Mutations in a minibinder against a pyridoxamine 5'-phosphate oxidase domain protein

The target is a pyridoxamine 5'-phosphate oxidase N-terminal domain-containing protein from the Terrabacteria group.

Target sequence: MELDEKYREFLHQHHAAAMITIARDGTPKAVRVGVALVDGRLWSSGTVGRVRTKRLRRDPRCTLFVFDQGYSFLTIESTVTVLDGPDAAHQNLELFRVMQHRPAGRLNWYGEELDEDAFLARMADEQRLIYEFAPTNAYGSF

Starting minibinder: MSLSQELQELKKQFRALLKKEPKAIQKKFKEEMQNVEDMLGDDPAEVTEAALRKAIAEYRKAVAELEKLQQ

In silico complex, binder last:
Amino acid sequence: MELDEKYREFLHQHHAAAMITIARDGTPKAVRVGVALVDGRLWSSGTVGRVRTKRLRRDPRCTLFVFDQGYSFLTIESTVTVLDGPDAAHQNLELFRVMQHRPAGRLNWYGEELDEDAFLARMADEQRLIYEFAPTNAYGSF
Amino acid sequence: MSLSQELQELKKQFRALLKKEPKAIQKKFKEEMQNVEDMLGDDPAEVTEAALRKAIAEYRKAVAELEKLQQ
């Protein structure tokens, strides 16, 4: 589905989210992530070895709870495609530039300022991939 | 050395040591470190110093345990 303009606006301003995936026994598992719209596609970062990557390959259902510092939130129910191809490092670069509001120059990585080449090397070293969320329902209050 | 650089070096050391172990041991350690990686999250600009220090401590424990197994 295509997200309403108001939801896209909220996602441009707020990147903190809970990412909820479904364990084999049906238990919802939540972790804190960053999310952003990258050329209209809703993305978050992961790695090949993360358990939530394995969950999503089995059961692609995922709910995002995007929030601000106050009372506002946006819930997005979705299915996930795991983008783990040869472009994954560059896709992560695009994502983190949007999340950090840095269209060029250095990026922050856990307190370390990395130039573009160093950042891409770090993404490859960590076996970074992208979760691409296809929204199936959305609701919020903001 | 920054906390981020220290953590990166510990992760490299952990991975190198873990590769020497049988699959069952690799699985055990990867499962134990899952909670550490979830605590760090995937929003690196928002991570706290407390979370970094805790992750460093956990990776140091894991490295020490692997070194002991390989003696």

All structures and outcomes here are computed, and no statement about binding has been tested by experiment.

The first step, Q8D+R15K+D38L, is predicted to be harmful. In the starting binder, Q8 and R15 of helix 1 engage the target's D125, and D38 of helix 2 pairs with the target's R52. The mutant has no reliable pose, so charge repulsion between D8 and D125 is only a possible cause. The starting design remains the current lead.

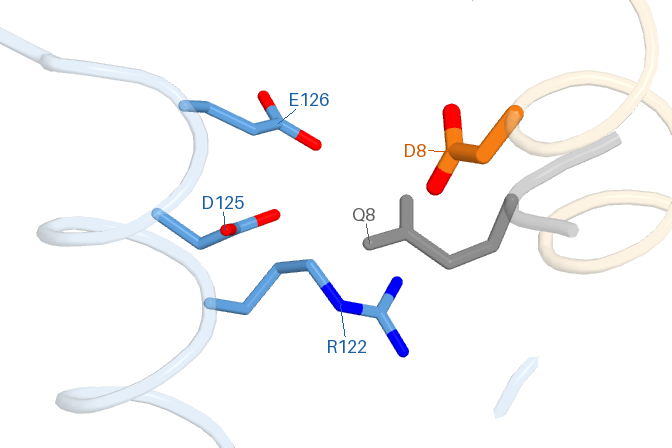
Q8D near the target's R122, D125 and E126, with the old side chain gray, the new one orange and target residues blue. Dashes in these pictures mark polar contacts in a single prediction; a bond that most other predictions lack is treated as absent in the text.

V47I lowers predicted affinity and is dropped. The binder's V47, in the loop after helix 2, rests against the target's Y110. With isoleucine the complex cannot be modelled confidently, which may mean there is little room for another methylene.

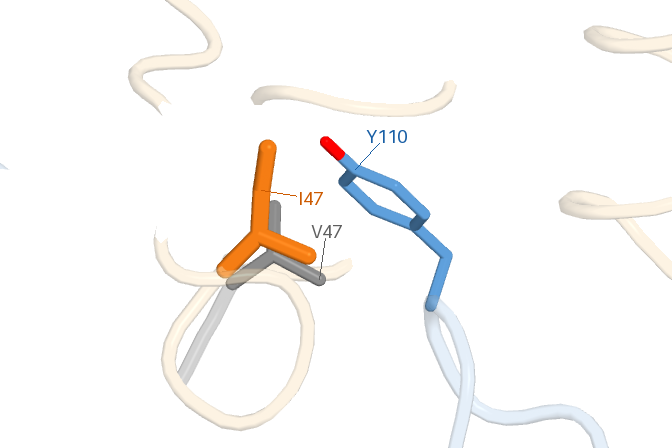
V47I beside the target's Y110.

D43Y is predicted to be harmless. The binder's loop aspartate forms a salt bridge with the target's R32, whereas tyrosine lies against the target's H15, A16, V33, G34 and M99. The binder's E46 takes over R32, but its P44 loses a backbone hydrogen bond to the target's Y110. These changes apparently cancel, and D43 stays.

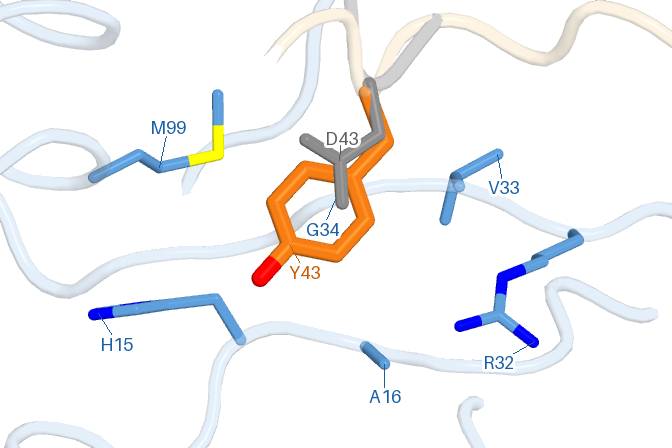
D43Y among the target's H15, A16, R32, V33, G34 and M99.

With E21M+D38N+G41S, predicted affinity is much higher. Binder position 21 makes no steady contact before or after. N38 still touches the target's V31 but gives up the salt bridge to R52. In the binder's loop, S41 keeps glycine's backbone hydrogen bond to the target's Y110 and adds a bond to the backbone of R32. That may anchor the loop, though no mutation can be credited alone. This design becomes the current lead.

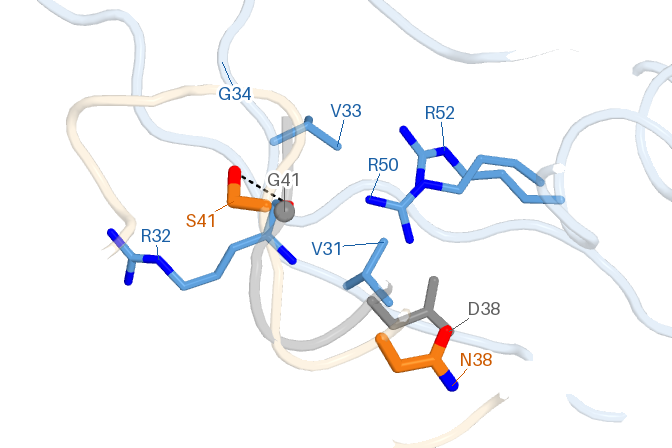
G41S and D38N near the target's V31, R32, R50 and R52.

E37D+L40Y+E46L is computed to be strongly unfavorable and is discarded. On binder helix 2, D37 keeps a backbone hydrogen bond to the target's R50, while Y40 replaces such a bond with packing. The binder's L46 touches the target's A16, R32 and V33 but cannot form glutamate's salt bridge to R32. Nonpolar contact may be a poor substitute around these arginines.

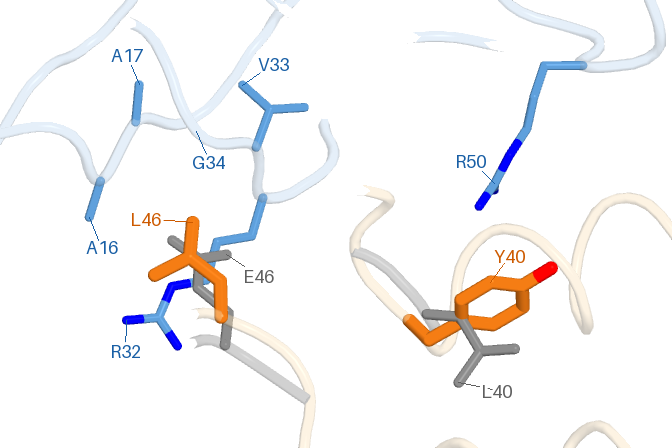
E46L and L40Y with the target's A16, R32, V33 and R50.

L10A+K30E+Q34D is predicted to be helpful and gives the new current lead. Binder position 10 has no steady target contact either way. On helix 2, E30 gains a salt bridge to the target's K54. D34 keeps glutamine's packing on the target's V51 while adding a hydrogen bond to its backbone and a salt bridge to R50. The pose shifts, and the binder's S4 regains contacts with the target's W109, Y110 and E112. Acidic side chains seem to suit the basic patch facing helix 2.

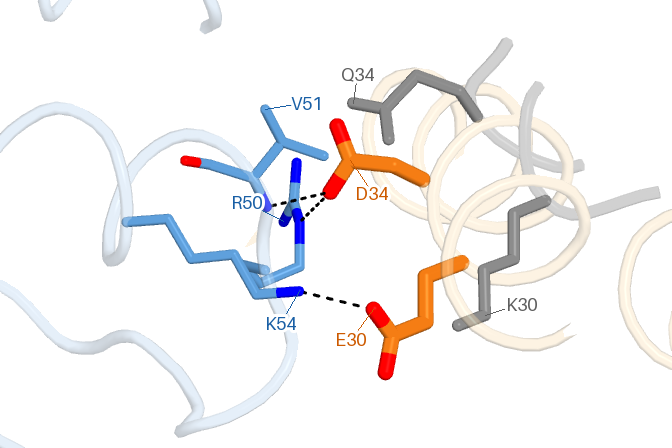
Q34D and K30E facing the target's R50, V51 and K54.

E46D leaves predicted affinity about the same and is not adopted. In the current lead, the binder's E46 has no steady partner, whereas aspartate pairs with the target's R32. An additional salt bridge evidently need not bring a gain.

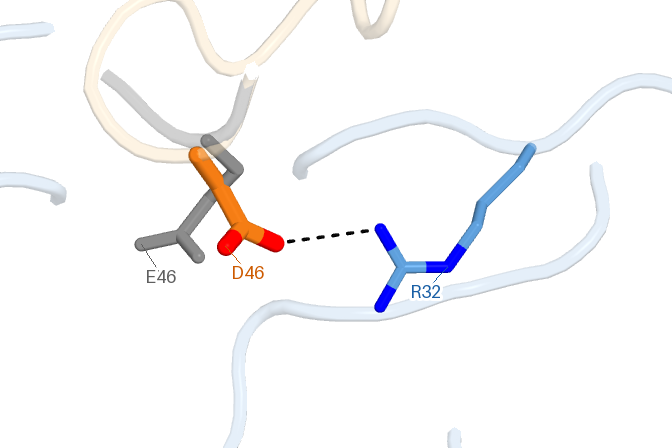
E46D beside the target's R32.

N38R is predicted to be very harmful, so N38 stays. Both binder side chains touch the target's V31, but only asparagine hydrogen-bonds to R50. The binder's D34 also loses its bonds to R50 and the V51 backbone, although E37 picks up R50. A long cation probably fits badly among the target's arginines.

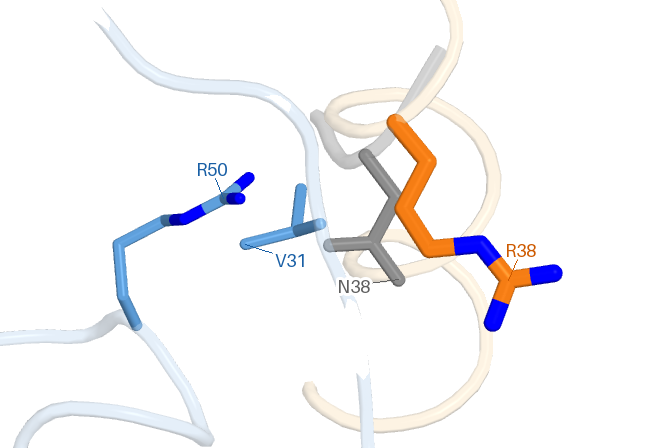
N38R near the target's V31 and R50.

For S4I+R15V+P44R, predicted affinity is much lower, and the current lead stands. On binder helix 1, I4 still packs but lacks serine's hydrogen bonds to the target's E112, R122 and W109 backbone, while V15 loses the target's D125. The binder's P44 sits against the target's F96, W109 and Y110, whereas R44 finds no steady partner. The pose moves, plausibly because helix and loop lose their anchors together.

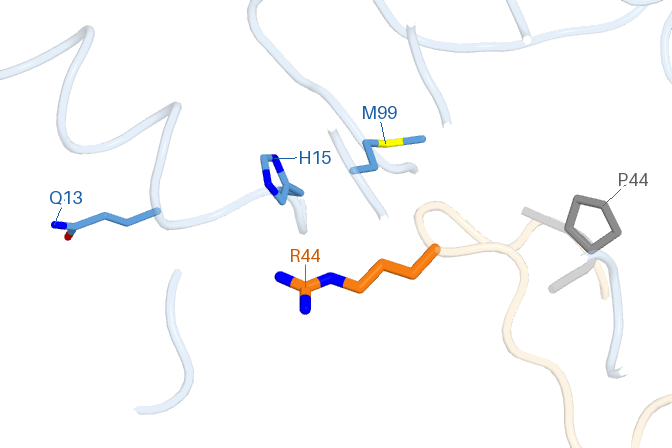
P44R, with the old binder laid onto the new pose, near the target's Q13, H15 and M99.

S4A+D34E+A45G is computed to be highly unfavorable and is set aside. Without a hydroxyl, the binder's A4 retains only packing on the target's Y110. The longer E34 still pairs with the target's R50 but misses the V51 backbone. In the binder's loop, G45 only grazes the target's N108, where alanine touches both Q100 and N108. Any of these losses could contribute.

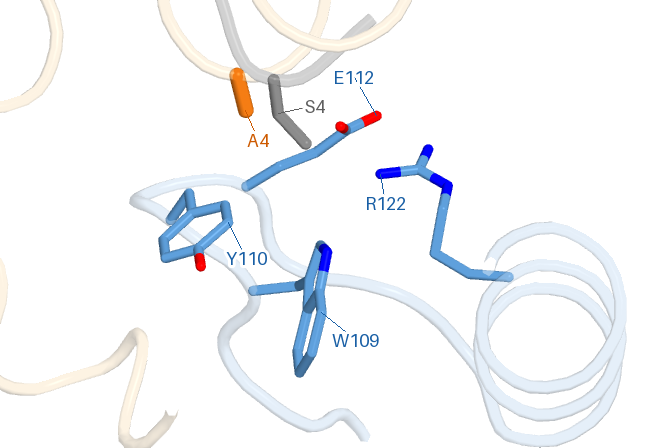
S4A with the target's W109, Y110, E112 and R122.

K11E+D34T+A45K also gives far lower predicted affinity and is rejected. Reversing the charge at position 11 of binder helix 1 swaps a salt bridge with the target's E126 for one with R50. T34 hydrogen-bonds to the target's R55 instead of engaging R50 and V51, and K45 keeps Q100 but loses N108. The new contacts apparently fail to replace the old.

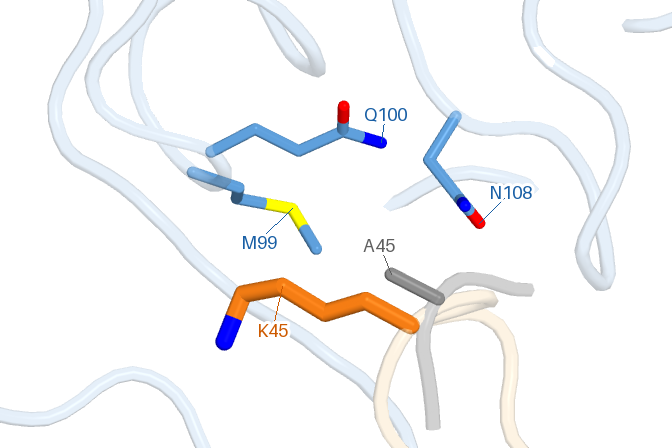
A45K near the target's M99, Q100 and N108.

D42G is computed to be favorable and is carried forward. The binder's loop aspartate forms salt bridges with the target's R50, R52 and R128, while glycine only brushes the target's R32 to G34, F96 and M99. However, the binder's M39 and S41 now hydrogen-bond to R32, with S41 releasing Y110. Glycine may let the loop settle more comfortably, or avoid the cost of stripping water from a charge.

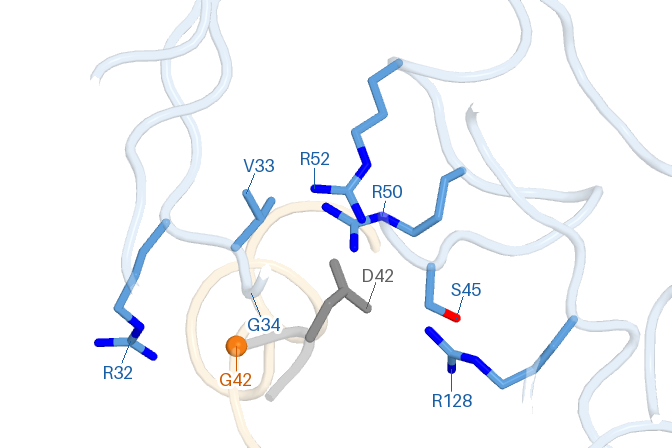
D42G with the target's R32, V33, G34, R50, R52 and R128.

The predicted effect of E31W is harmless. On binder helix 2, glutamate hardly reaches the target's V51, and tryptophan packs against it. The larger contact brings no clear gain, perhaps because it is peripheral, and E31 is retained.

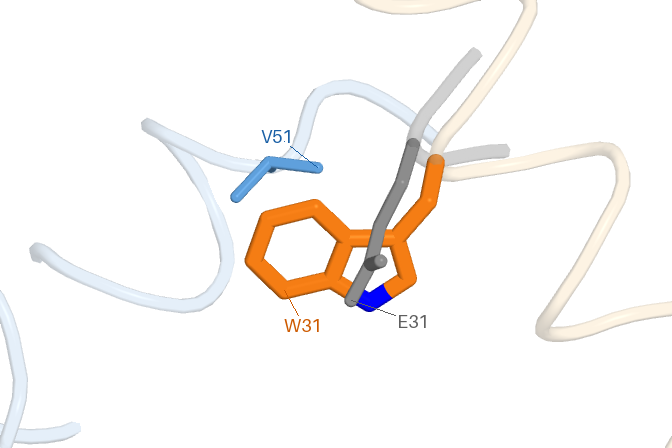
E31W beside the target's V51.

K11R+G42D+P44G is predicted to be harmful and is not kept. The binder's R11 preserves the salt bridge to the target's E126, and D42 recovers those to R50, R52 and R128. The binder's G44 keeps the backbone hydrogen bond to the target's Y110 but loses proline's packing on F96, W109 and Y110. Since glycine at 42 is favored on its own, the reversion probably contributes, and the missing proline ring may too.

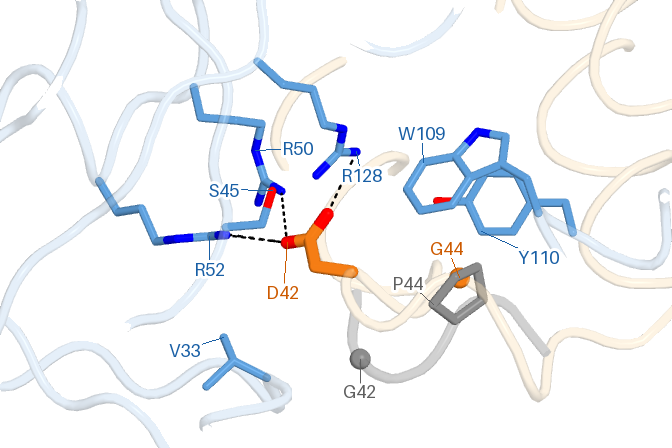
P44G and G42D near the target's R50, R52, W109, Y110 and R128.

Predicted affinity falls sharply with D34R+L40Q+D43L, leaving the current lead in place. The binder's D34 pairs with the target's R50, while its L40 and D43 rest on the target's Y110 and M99, respectively. No trustworthy pose emerges for the mutant, so repulsion between R34 and R50 remains a conjecture.

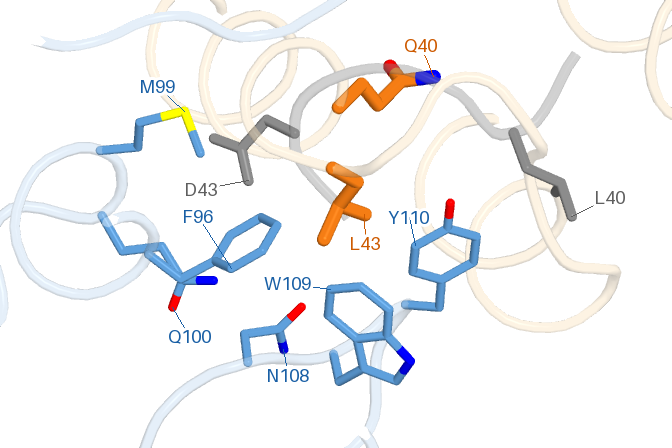
D43L and L40Q near the target's F96, M99, Q100 and Y110.

D34Q alone is computed to be strongly unfavorable, and aspartate stays. Glutamine still packs on the target's V51 but loses the bond to its backbone and the salt bridge to R50. The binder's N38 also lets go of R50, and a new salt bridge from E37 does not compensate. This reversion suggests that D34 supplies much of the earlier gain from L10A+K30E+Q34D.

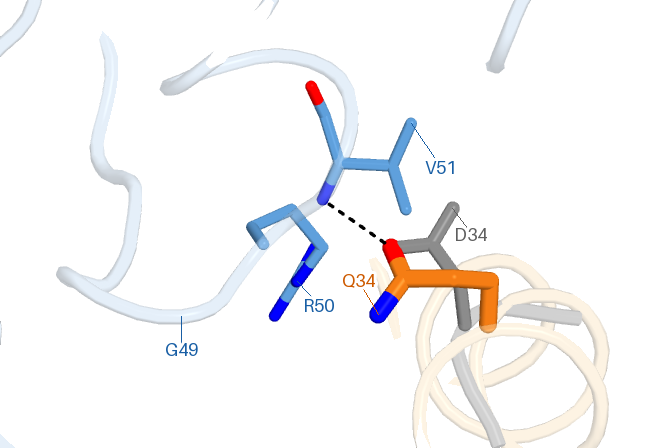
D34Q with the target's G49, R50 and V51.

L52I makes little difference to predicted affinity and is not taken up. Both isomers on binder helix 3 lie against the target's Y110, so the position appears to tolerate either shape, despite some rearranged hydrogen bonds around the binder's loop.

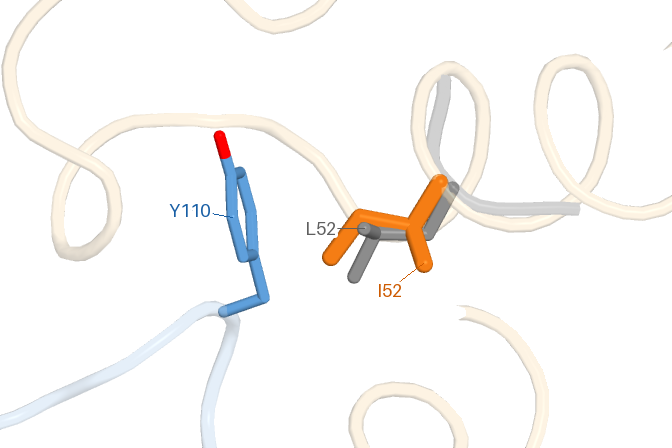
L52I beside the target's Y110.

With K11Q+E37D+M39F, predicted affinity is lower, and the current lead is unchanged. The binder's Q11 loses the salt bridge to the target's E126, and R15 loses its own to D125. The binder's D37 gains one to the target's R50 as D34 loses it, while F39 keeps the backbone bond to R32. Weaker charge pairing along helix 1 and displacement of D34 are both plausible causes.

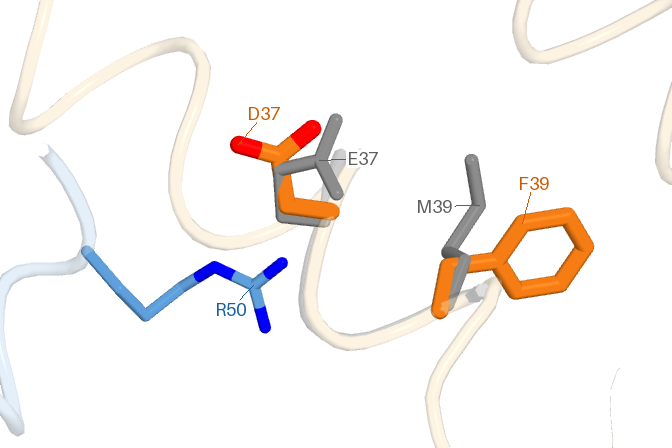
E37D and M39F near the target's R50.

D34E+N38M+P44I is predicted to be severely harmful and is discarded. It replaces the binder's D34 and N38, which hold the target's R50, and P44, which sits on the target's aromatic residues. The mutant cannot be placed with confidence, so its contacts offer no explanation.

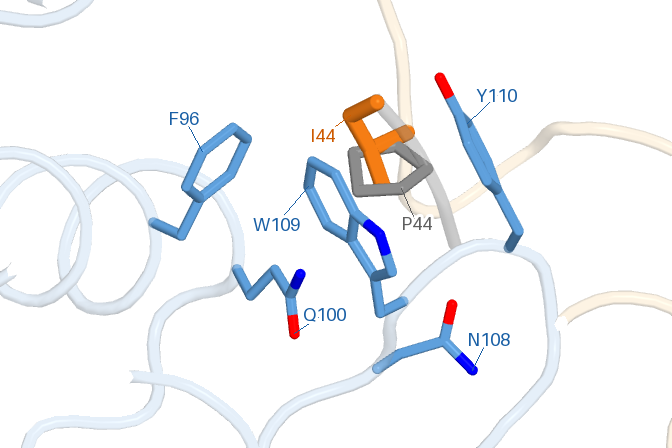
P44I near the target's F96, Q100, N108, W109 and Y110.

The best design overall combines L10A+E21M+K30E+Q34D+D38N+G41S+D42G. Its interface is confidently modelled, and its predicted affinity is much higher than at the start.

Final minibinder: MSLSQELQEAKKQFRALLKKMPKAIQKKFEEEMDNVENMLSGDPAEVTEAALRKAIAEYRKAVAELEKLQQ

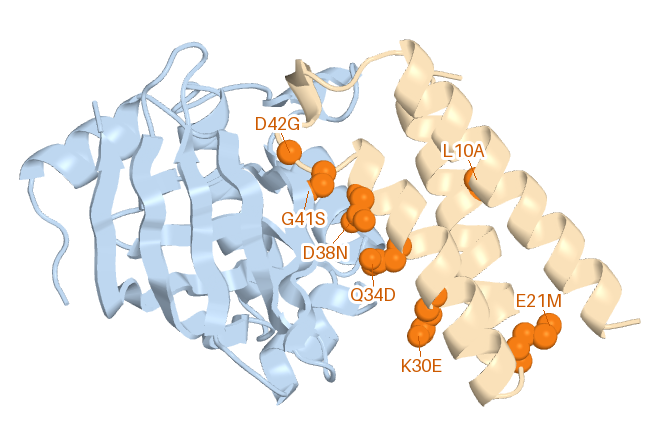
The final complex, with the target pale blue, the binder pale orange and side chains that differ from the start as orange spheres.

Against the target's basic patch, the predictions favor aspartate at binder position 34, where it engages both R50 and the V51 backbone. Neutral N38 and acidic E30 accompany it, and arginine at 38 should be avoided. In the binder's loop they favor glycine over aspartate at 42, alongside S41 bonding to the target's R32, so more salt bridges are not automatically better.

Around the target's Y110, the predictions favor compact nonpolar packing from the binder's L7, L40, P44, V47 and L52, with isoleucine tolerated at 52 but not at 47. On helix 1, they favor keeping the hydroxyl of S4, the amides of Q5 and Q8, and the positive charges of K11 and R15, which face the target's E112, R122, D125 and E126. The support for S4, Q8, K11, R15, L40 and P44 comes from combined mutations, and Q5 and L7 are never varied, so these preferences are less certain. Larger aromatic contacts at binder positions 31 and 43 bring no predicted advantage.